Mutating a nanobody against a Streptomyces S1 motif protein

The target is an S1 motif domain-containing protein from an unclassified Streptomyces, possibly just one domain of it.

Target sequence: MFRNHQELDVTVIAVASVGSRVEVDGETGFIDQVKHPSWWDENCPPPEAGDRLHVVVLDASREEPRFSALQRDIDMGRHLRDTEARDHPGRAGTAPQKAGSGGSPHMDSSPAAELQIHSVEDGGATPAVCIVRCMGGVVRTGQRFTTPPAVAVTGDPVLLSLDWIKCYERTVDFIHPPWNAKVGLSGSGVNSLTRGIILTALADEGP

Starting nanobody, numbered sequentially like the target: EVQLVESGGGLVQAGGSLRLSCVASGIDITYISMAWYRQPPGNERDWVATIHGRLLAYADSVKGRFTVSRDNAKNTLYLQMNSLEPEDTATYYCWDHDNLIWGQGTLVTVSS

Predicted structure:
């Protein structure tokens, strides 16, 4: 049985367009295409069946465990085993990250930031937890969002606040295309969110 | 320590071209996601372009005119800017998404 952050050597047994199935000790796992060096480094050949790869366990809880062959993920796994309290894999970041000082007044409308709802992970939570994809612009914590008029069928404005953004295990202050991220959303209309809805950031509006 | 240093900004006439460079030190850019941002005078920083492995993405306002690329041997991210317009006037920053590091910025001024 695999444990998160465990390092092991695996053999590629099948390659698909979205990643590679691998095997170790009679058990199978999966390496997403973005978790193989060839996604990033044009000089790295794509994976082939029979390849031996050194990997780290990203998620042992899935029916087919997820691994990474990226050195940065291996290094992070070592760090998490060596320096944090044992058995806290996937613990939310302990220090919020702030990028830039974006407190300027809005002078004119920037291209509107857009998020697409990929899934609602916990719609009953406060804030509701969703997986989203940034479709355009820069999406920042603290921004307010609305839906297209067709979604706002009640006539009341849909007004959502973006409470936080997480990329994997890190809380971040903003994202841009093409990132997927986990987010907390709160406000009017949050219970109507479903897969495929596009949220658009509100421009500067009066009180 | 990771550092990002932009260069290549300057004054250019509308319709002209510039190439910005962002040289990284202290990290290998091959395996990280990077982006270009710009801050027009009096406005917030806006996203311009992203390189995320094999995936490139561009803001609508620059598609077809700007190209993001990198040279891994030089550990340098580039932004080729063609058909420049006065609205492209801004301080341009490179961004390391994985280490959350900004460069210092380089000013581009596009005159009519």
């Amino acid at each position: 049985m695999f444990r998160n952050h465990q390092e092991l050597d695996v053999t590629v047994i099948a390659v698909a367009s979205v990643g590679s199935r691998v095997e170790v000790d009679g058990e199978t796992g999966f390496i997403d295409q973005v978790k193989h060096p060839s996604w990033w480094d044009e000089n790295c050949p794509p994976p082939e069946a029979g390849d031996r790869l050194h990997v780290v366990v990203l998620d042992a809880s899935r029916e087919e465990p997820r691994f990474s062959a990226l050195q940065r993920d291996i290094d992070m796994g070592r760090h998490l085993r060596d320096t944090e309290a044992r058995d806290h894999p996937g613990r939310a970041g302990t220090a919020p990250q702030k990028a830039g000082s974006g407190g300027s007044p809005h002078m004119d409308s920037s291209p509107a930031a857009e998020l697409q709802i990929h899934s609602v992970e916990d719609g009953g939570a406060t804030p509701a937890v969703c997986i989203v994809r940034c479709m355009g612009g820069v999406v920042r914590t603290g921004q307010r969002f609305t839906t297209p008029p067709a979604v706002a069928v009640t006539g009341d404005p849909v007004l959502l606040s973006l409470d936080w953004i997480k990329c994997y295990e890190r809380t971040v202050d903003f994202i841009h295309p093409p990132w997927n991220a986990k987010v907390g959303l709160s406000g009017s209309g949050v219970n109507s969110l479903t897969r495929g809805i596009i949220l658009t950031a509100l421009a500067d509006e009066g009180p | 320590e990771v550092q990002l240093v932009e260069s290549g900004g300057g004054l250019v006439q509308a319709g002209g071209s510039l190439r910005l460079s962002c040289v990284a030190s202290g990290i290998d850019i091959t395996y990280i996601s990077m982006a270009w941002y710009r801050q027009p005078p009096g406005n917030e920083r806006d996203w311009v372009a992203t390189i995320h492995g094999r995936l490139l993405a561009y803001a609508d306002s620059v598609k077809g005119r700007f190209t993001v690329s990198r040279d891994n041997a030089k550990n340098t991210l580039y932004l080729q800017m063609n058909s420049l317009e006065p609205e492209d006037t801004a301080t341009y920053y490179c961004w390391d998404h994985d280490n959350l590091i900004w460069g210092q910025g380089t000013l581009v001024t596009v005159s009519s």

All structures and binding outcomes here are computer predictions, not measurements.

Round 1 changes the binder's threonine 30 to serine, and the variant scores below the starting design. Thr30, in CDR1, rests against the target's Asp41. Serine keeps the hydroxyl but drops the methyl group, which may supply some of that contact. The variant has no reliable pose, so its own contacts are unknown.

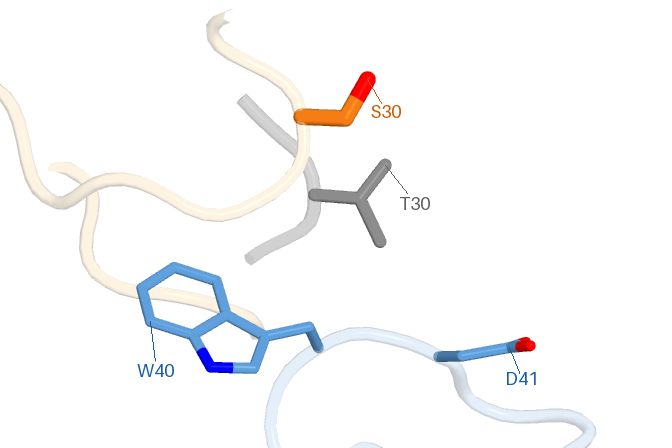
Threonine 30 to serine near the target's Trp40 and Asp41, with the old side chain gray, the new one orange and target residues blue. The close-ups each come from a single predicted structure, whose polar contacts are dashed; only those that persist from model to model count as bonds in the text.

Round 2 takes leucine 55 to phenylalanine in CDR2, and predicted binding is reduced. Leu55 lies against the target's Trp39 and Pro178, a natural setting for a hydrophobic side chain. The phenylalanine variant cannot be placed with confidence. Perhaps a rigid ring fits these neighbors less well than branched leucine.

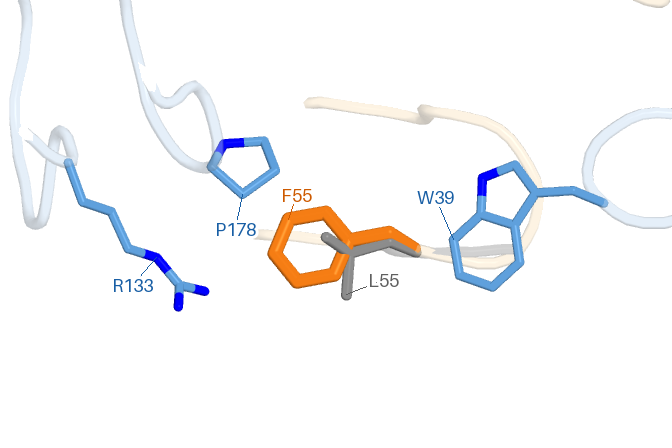
Leucine 55 to phenylalanine, overlaid on the earlier pose, with target Trp39, Arg133 and Pro178.

In round 3, glycine 53 to lysine is expected to hurt. This CDR2 glycine only grazes the target's Trp39 and Trp40, and the variant's pose is uncertain. Light contact need not mean spare room: the loop may depend on glycine's small size or backbone freedom.

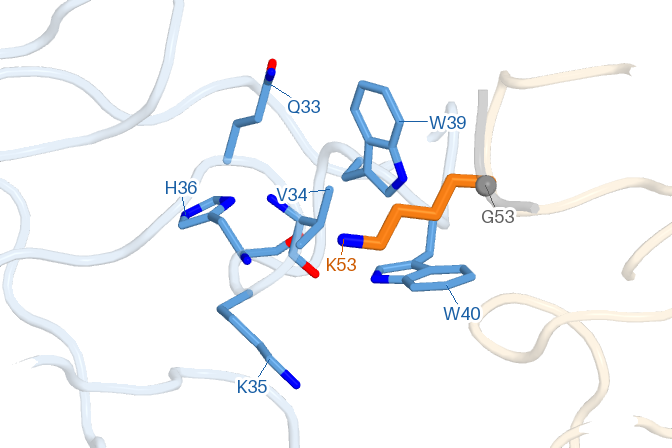
Glycine 53 to lysine, overlaid on the earlier pose, with target Gln33 through His36, Trp39 and Trp40.

Next door, round 4 swaps arginine 54 to histidine, and predicted affinity decreases. Arg54 leans on the target's Trp39, and their backbones share a hydrogen bond. No dependable pose emerges with histidine. It has the same backbone groups, so the loss may lie in arginine's reach or its influence on loop shape.

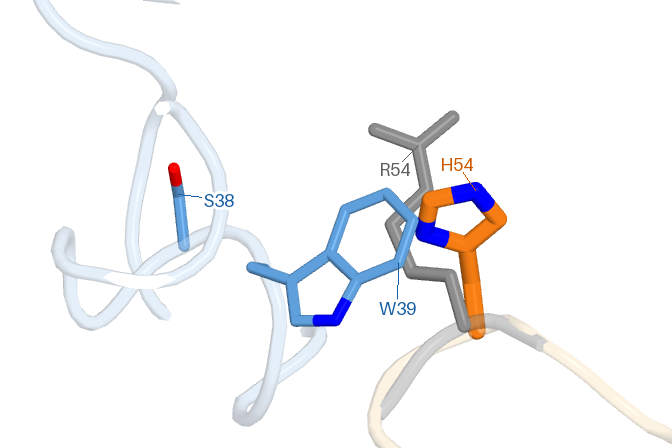
Arginine 54 to histidine, overlaid on the earlier pose, with target Ser38 and Trp39.

Round 5 moves to CDR3 with histidine 97 to leucine, which scores below the running best, still the starting design. His97 touches the target's Trp179 and hydrogen bonds to it. Leucine offers neither a flat ring nor polar side-chain atoms, a plausible cost, though the modelled complex is too uncertain to confirm it.

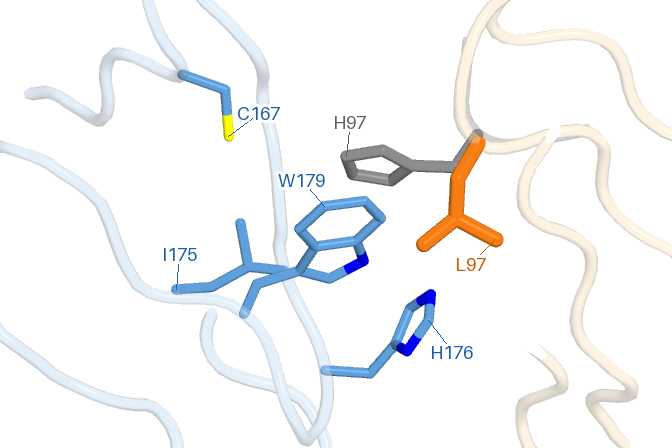
Histidine 97 to leucine, overlaid on the earlier pose, with target Cys167, Ile175, His176 and Trp179.

With aspartate 98 to glutamate in round 6, predicted binding is improved. Both versions of this CDR3 residue form a salt bridge with the target's Arg72 and a backbone hydrogen bond to its Arg170. The gains appear elsewhere: the binder's Ser33 now hydrogen bonds to target Trp179, while binder Tyr37 hydrogen bonds to target His176 and binder His97 comes to rest against it. The extra methylene may let the nanobody settle more closely while keeping the charge pair. Glu98 joins the running best.

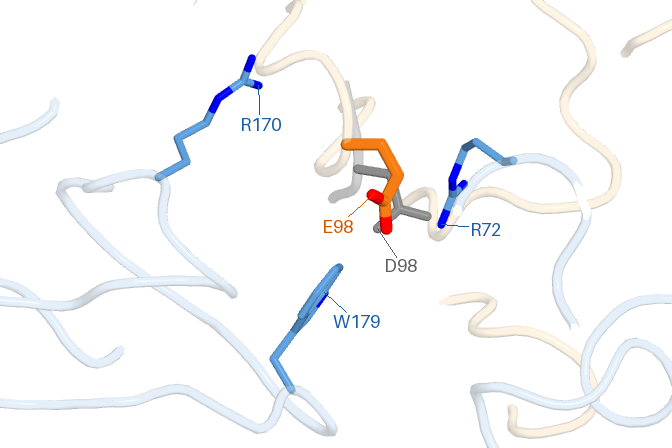
Aspartate 98 to glutamate, with target Arg72, Arg170 and Trp179.

Round 7 tries serine 33 to asparagine in CDR1, and predicted affinity decreases sharply. Ser33 sits against the target's Trp40 and Trp179, hydrogen bonding to the latter. Asparagine is also polar, yet the variant finds no convincing pose. Its larger amide probably crowds the space beside the two indole rings.

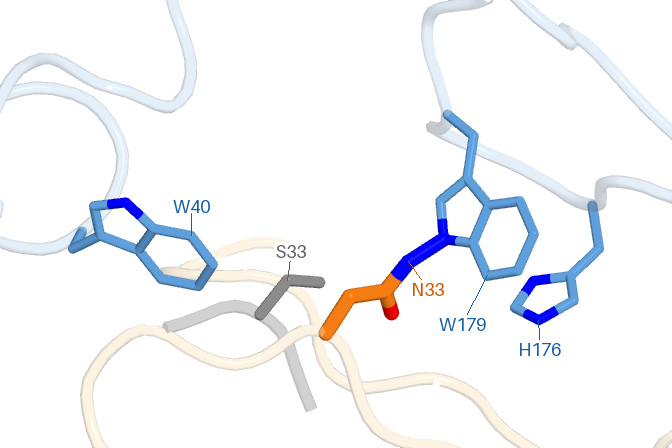
Serine 33 to asparagine, with target Trp40, His176 and Trp179.

Histidine 52 to glutamine, in round 8, scores above the running best. In CDR2, His52 touches the target's Val34, Trp40, Pro178 and Trp179, and hydrogen bonds to its Trp39 through both backbone and side chain. Gln52 retains only the backbone bond and the Trp40 contact, so the contacts do not explain the gain. A flexible amide might simply be easier to accommodate than a ring. Gln52 is carried forward with Glu98.

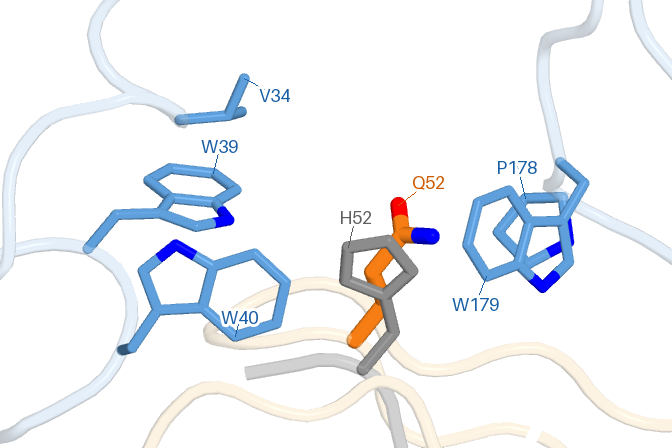
Histidine 52 to glutamine, with target Val34, Trp39, Trp40, Pro178 and Trp179.

Round 9 changes histidine 97 to phenylalanine, and predicted binding is greatly reduced. In the running best, His97 nestles against the target's Ile175 and Trp179, without its earlier hydrogen bond. The variant has no trustworthy pose. Since leucine also loses here, neither hydrophobicity nor aromaticity seems sufficient, and the site may prefer a compact, polar ring.

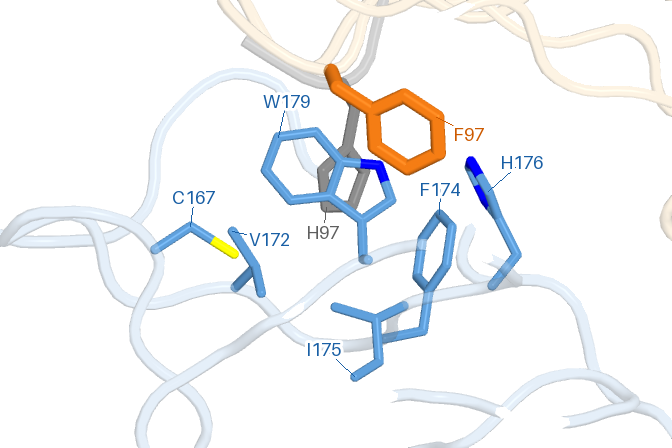
Histidine 97 to phenylalanine, overlaid on the earlier pose, with target Cys167, Val172, Phe174 through His176 and Trp179.

In round 10, asparagine 99 to serine is expected to hurt. Asn99, in CDR3, has no consistent contact with the target, whereas Ser99 hydrogen bonds to the target's Arg72. That leaves the drop unexplained, and shows that an added hydrogen bond does not guarantee a better prediction.

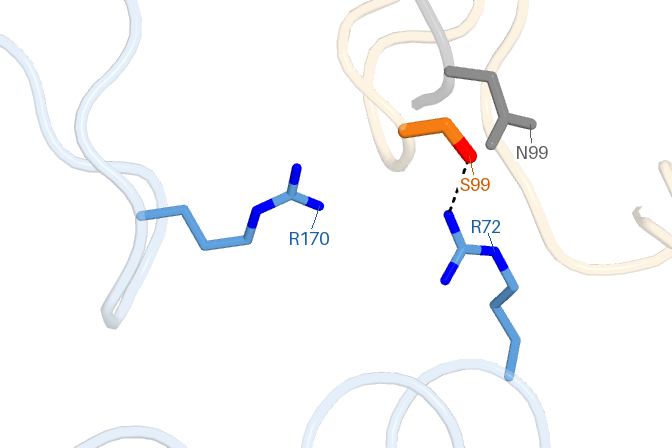
Asparagine 99 to serine, with target Arg72 and Arg170.

Round 11 takes arginine 54 to glycine, and the variant scores far below the running best. Arg54 still has its contact and backbone hydrogen bond with the target's Trp39, while the glycine variant's placement is unresolved. Histidine shortens this side chain and glycine removes it, so both results fit a role for its length. Consecutive glycines at 53 and 54 could also loosen the loop.

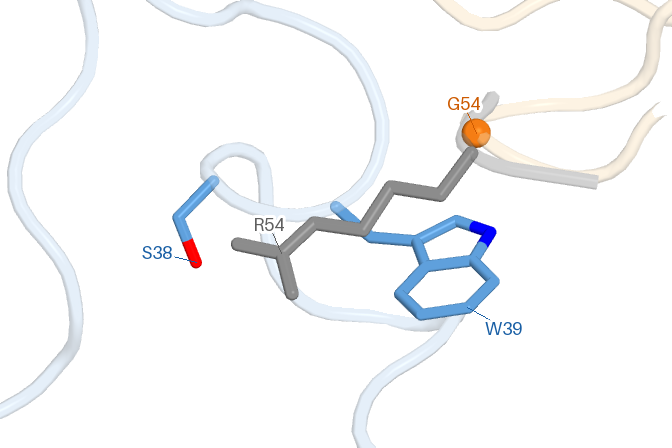
Arginine 54 to glycine, overlaid on the earlier pose, with target Ser38 and Trp39.

For alanine 57 to glutamate in round 12, predicted affinity increases substantially. Ala57, in CDR2, just brushes the target's Pro177, whereas Glu57 reaches its Pro178 and lies against it. The binder's Ile32 also gains contact with target Arg72. Two hydrogen bonds disappear, from binder Arg54 to the target's Trp39 backbone and from binder Arg70 to its Trp40 backbone, so neither looks essential. Glu57 forms no salt bridge in this pose, suggesting that the benefit comes from its reach and a shift in how the nanobody sits. It stays in the running best.

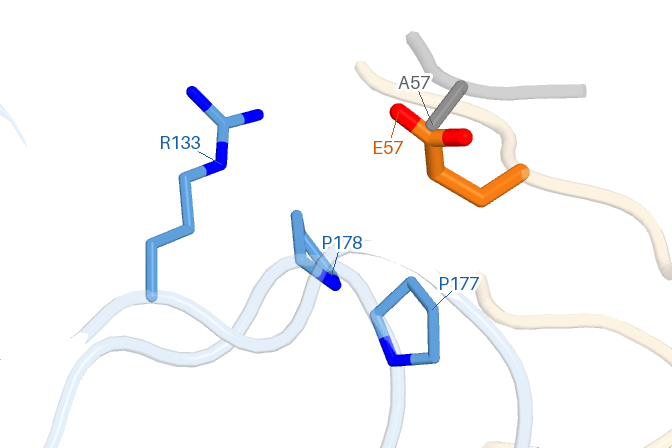
Alanine 57 to glutamate, with target Arg133, Pro177 and Pro178.

Round 13 turns glutamate 98 to tryptophan, which is expected to hurt badly. Glu98 lies along the target's Arg72, forms a salt bridge with it and keeps the backbone bond to target Arg170, although the target's like-charged Asp73 is close. Tryptophan would relieve that repulsion but gives up the charge pair and adds bulk, and no firm pose results. With both acids faring better, negative charge probably matters here.

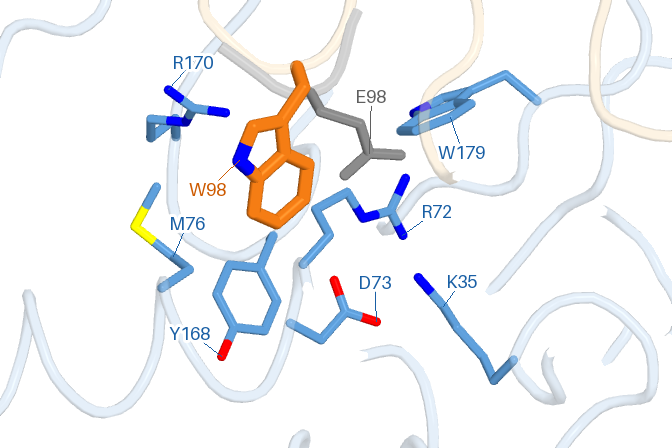
Glutamate 98 to tryptophan, with target residues including Arg72, Asp73, Arg170 and Trp179.

Predicted binding is much reduced by leucine 55 to glycine in round 14. Glycine has no side chain to replace leucine's contact with the target's Trp39 and Pro178, and the model cannot settle on a complex. Together with the phenylalanine result, this suggests a need for a medium-sized aliphatic group.

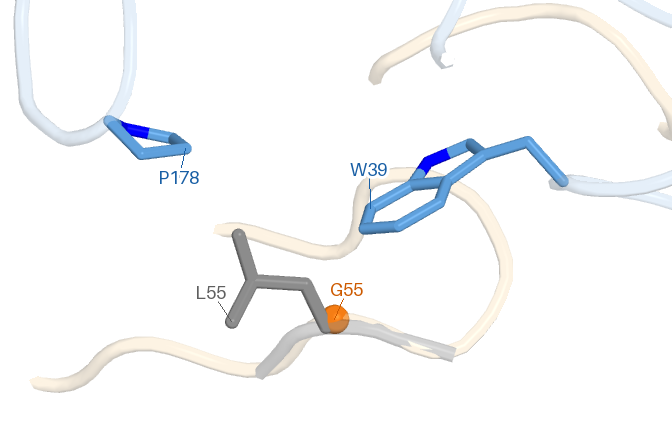
Leucine 55 to glycine, overlaid on the earlier pose, with target Trp39 and Pro178.

Round 15 puts in alanine 35 to proline and scores well below the running best. Ala35, at the end of CDR1, presents its methyl group to the target's His176. The proline variant's contacts cannot be read reliably. Proline lacks a backbone NH and restricts the chain, so it may distort the strand supporting this surface.

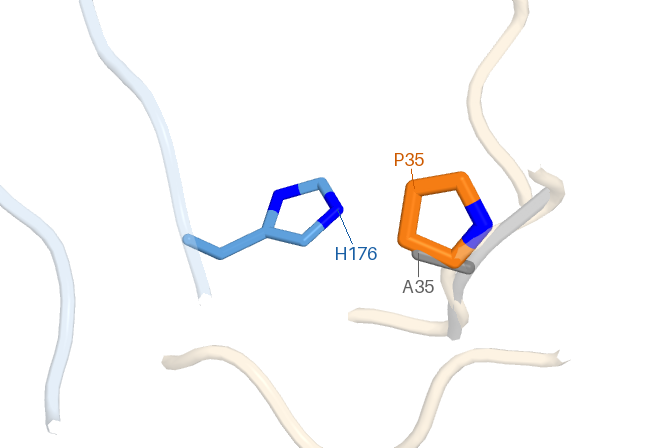
Alanine 35 to proline, overlaid on the earlier pose, with target His176.

In round 16, glycine 53 to proline makes predicted affinity decrease steeply. Gly53 skims the target's Trp39 and Trp40, while Pro53 skims only Trp39. The neighboring binder residue Gln52 loses its backbone bond to Trp39 and its contact with Trp40, and binder Ile32 leaves target Arg72. A new salt bridge between binder Glu57 and target Arg133 does not compensate. As with lysine, the likely problem is that the loop needs glycine to take its shape.

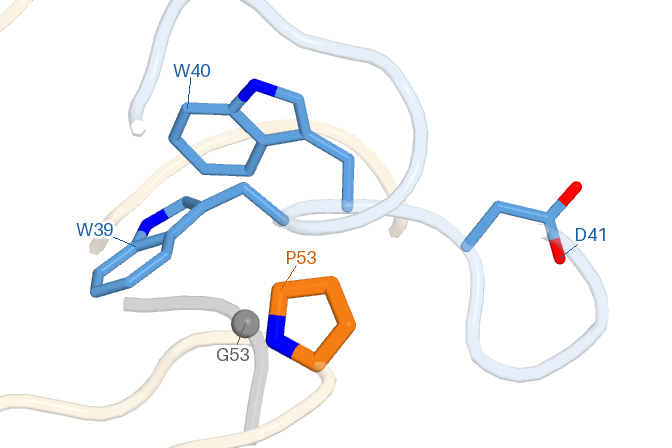
Glycine 53 to proline, with target Trp39, Trp40 and Asp41.

The best design overall is the one from round 12, carrying histidine 52 to glutamine, alanine 57 to glutamate and aspartate 98 to glutamate. It scores far above the start, and its interface is predicted with confidence.

Final sequence: EVQLVESGGGLVQAGGSLRLSCVASGIDITYISMAWYRQPPGNERDWVATIQGRLLEYADSVKGRFTVSRDNAKNTLYLQMNSLEPEDTATYYCWDHENLIWGQGTLVTVSS

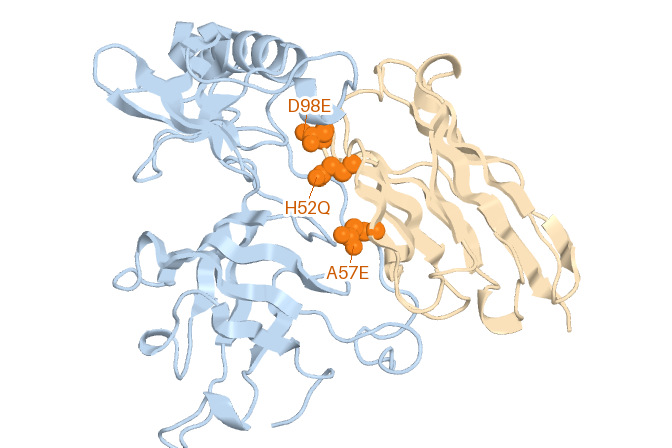
The final complex, with the target pale blue, the binder pale orange and the side chains that differ from the start as orange spheres.

The predictions favor a binder that covers the target's loop from Phe174 to Trp179. On the binder, that means small Ser33 and compact His97 against Trp179, Ala35 against His176, and the reach of Glu57 toward Pro178. The binder's Tyr37, Trp47, Thr50, Trp95 and Trp102 also cover this stretch, and its Glu44 and Arg45 engage target Arg140, though none of these is tested by mutation.

Around the target's Trp39 and Trp40, the preferred CDR2 has flexible, polar Gln52, glycine at 53, long Arg54 and aliphatic Leu55. Opposite the target's Arg72, the predictions favor an acid at binder position 98, with glutamate ahead of aspartate. They disfavor extra bulk at binder positions 33, 53, 55 and 98, nonpolar replacements at 97, proline at 35 or 53, and trimming the side chains at 30, 54, 55 or 99. A new hydrogen bond or salt bridge is not enough by itself to raise predicted affinity.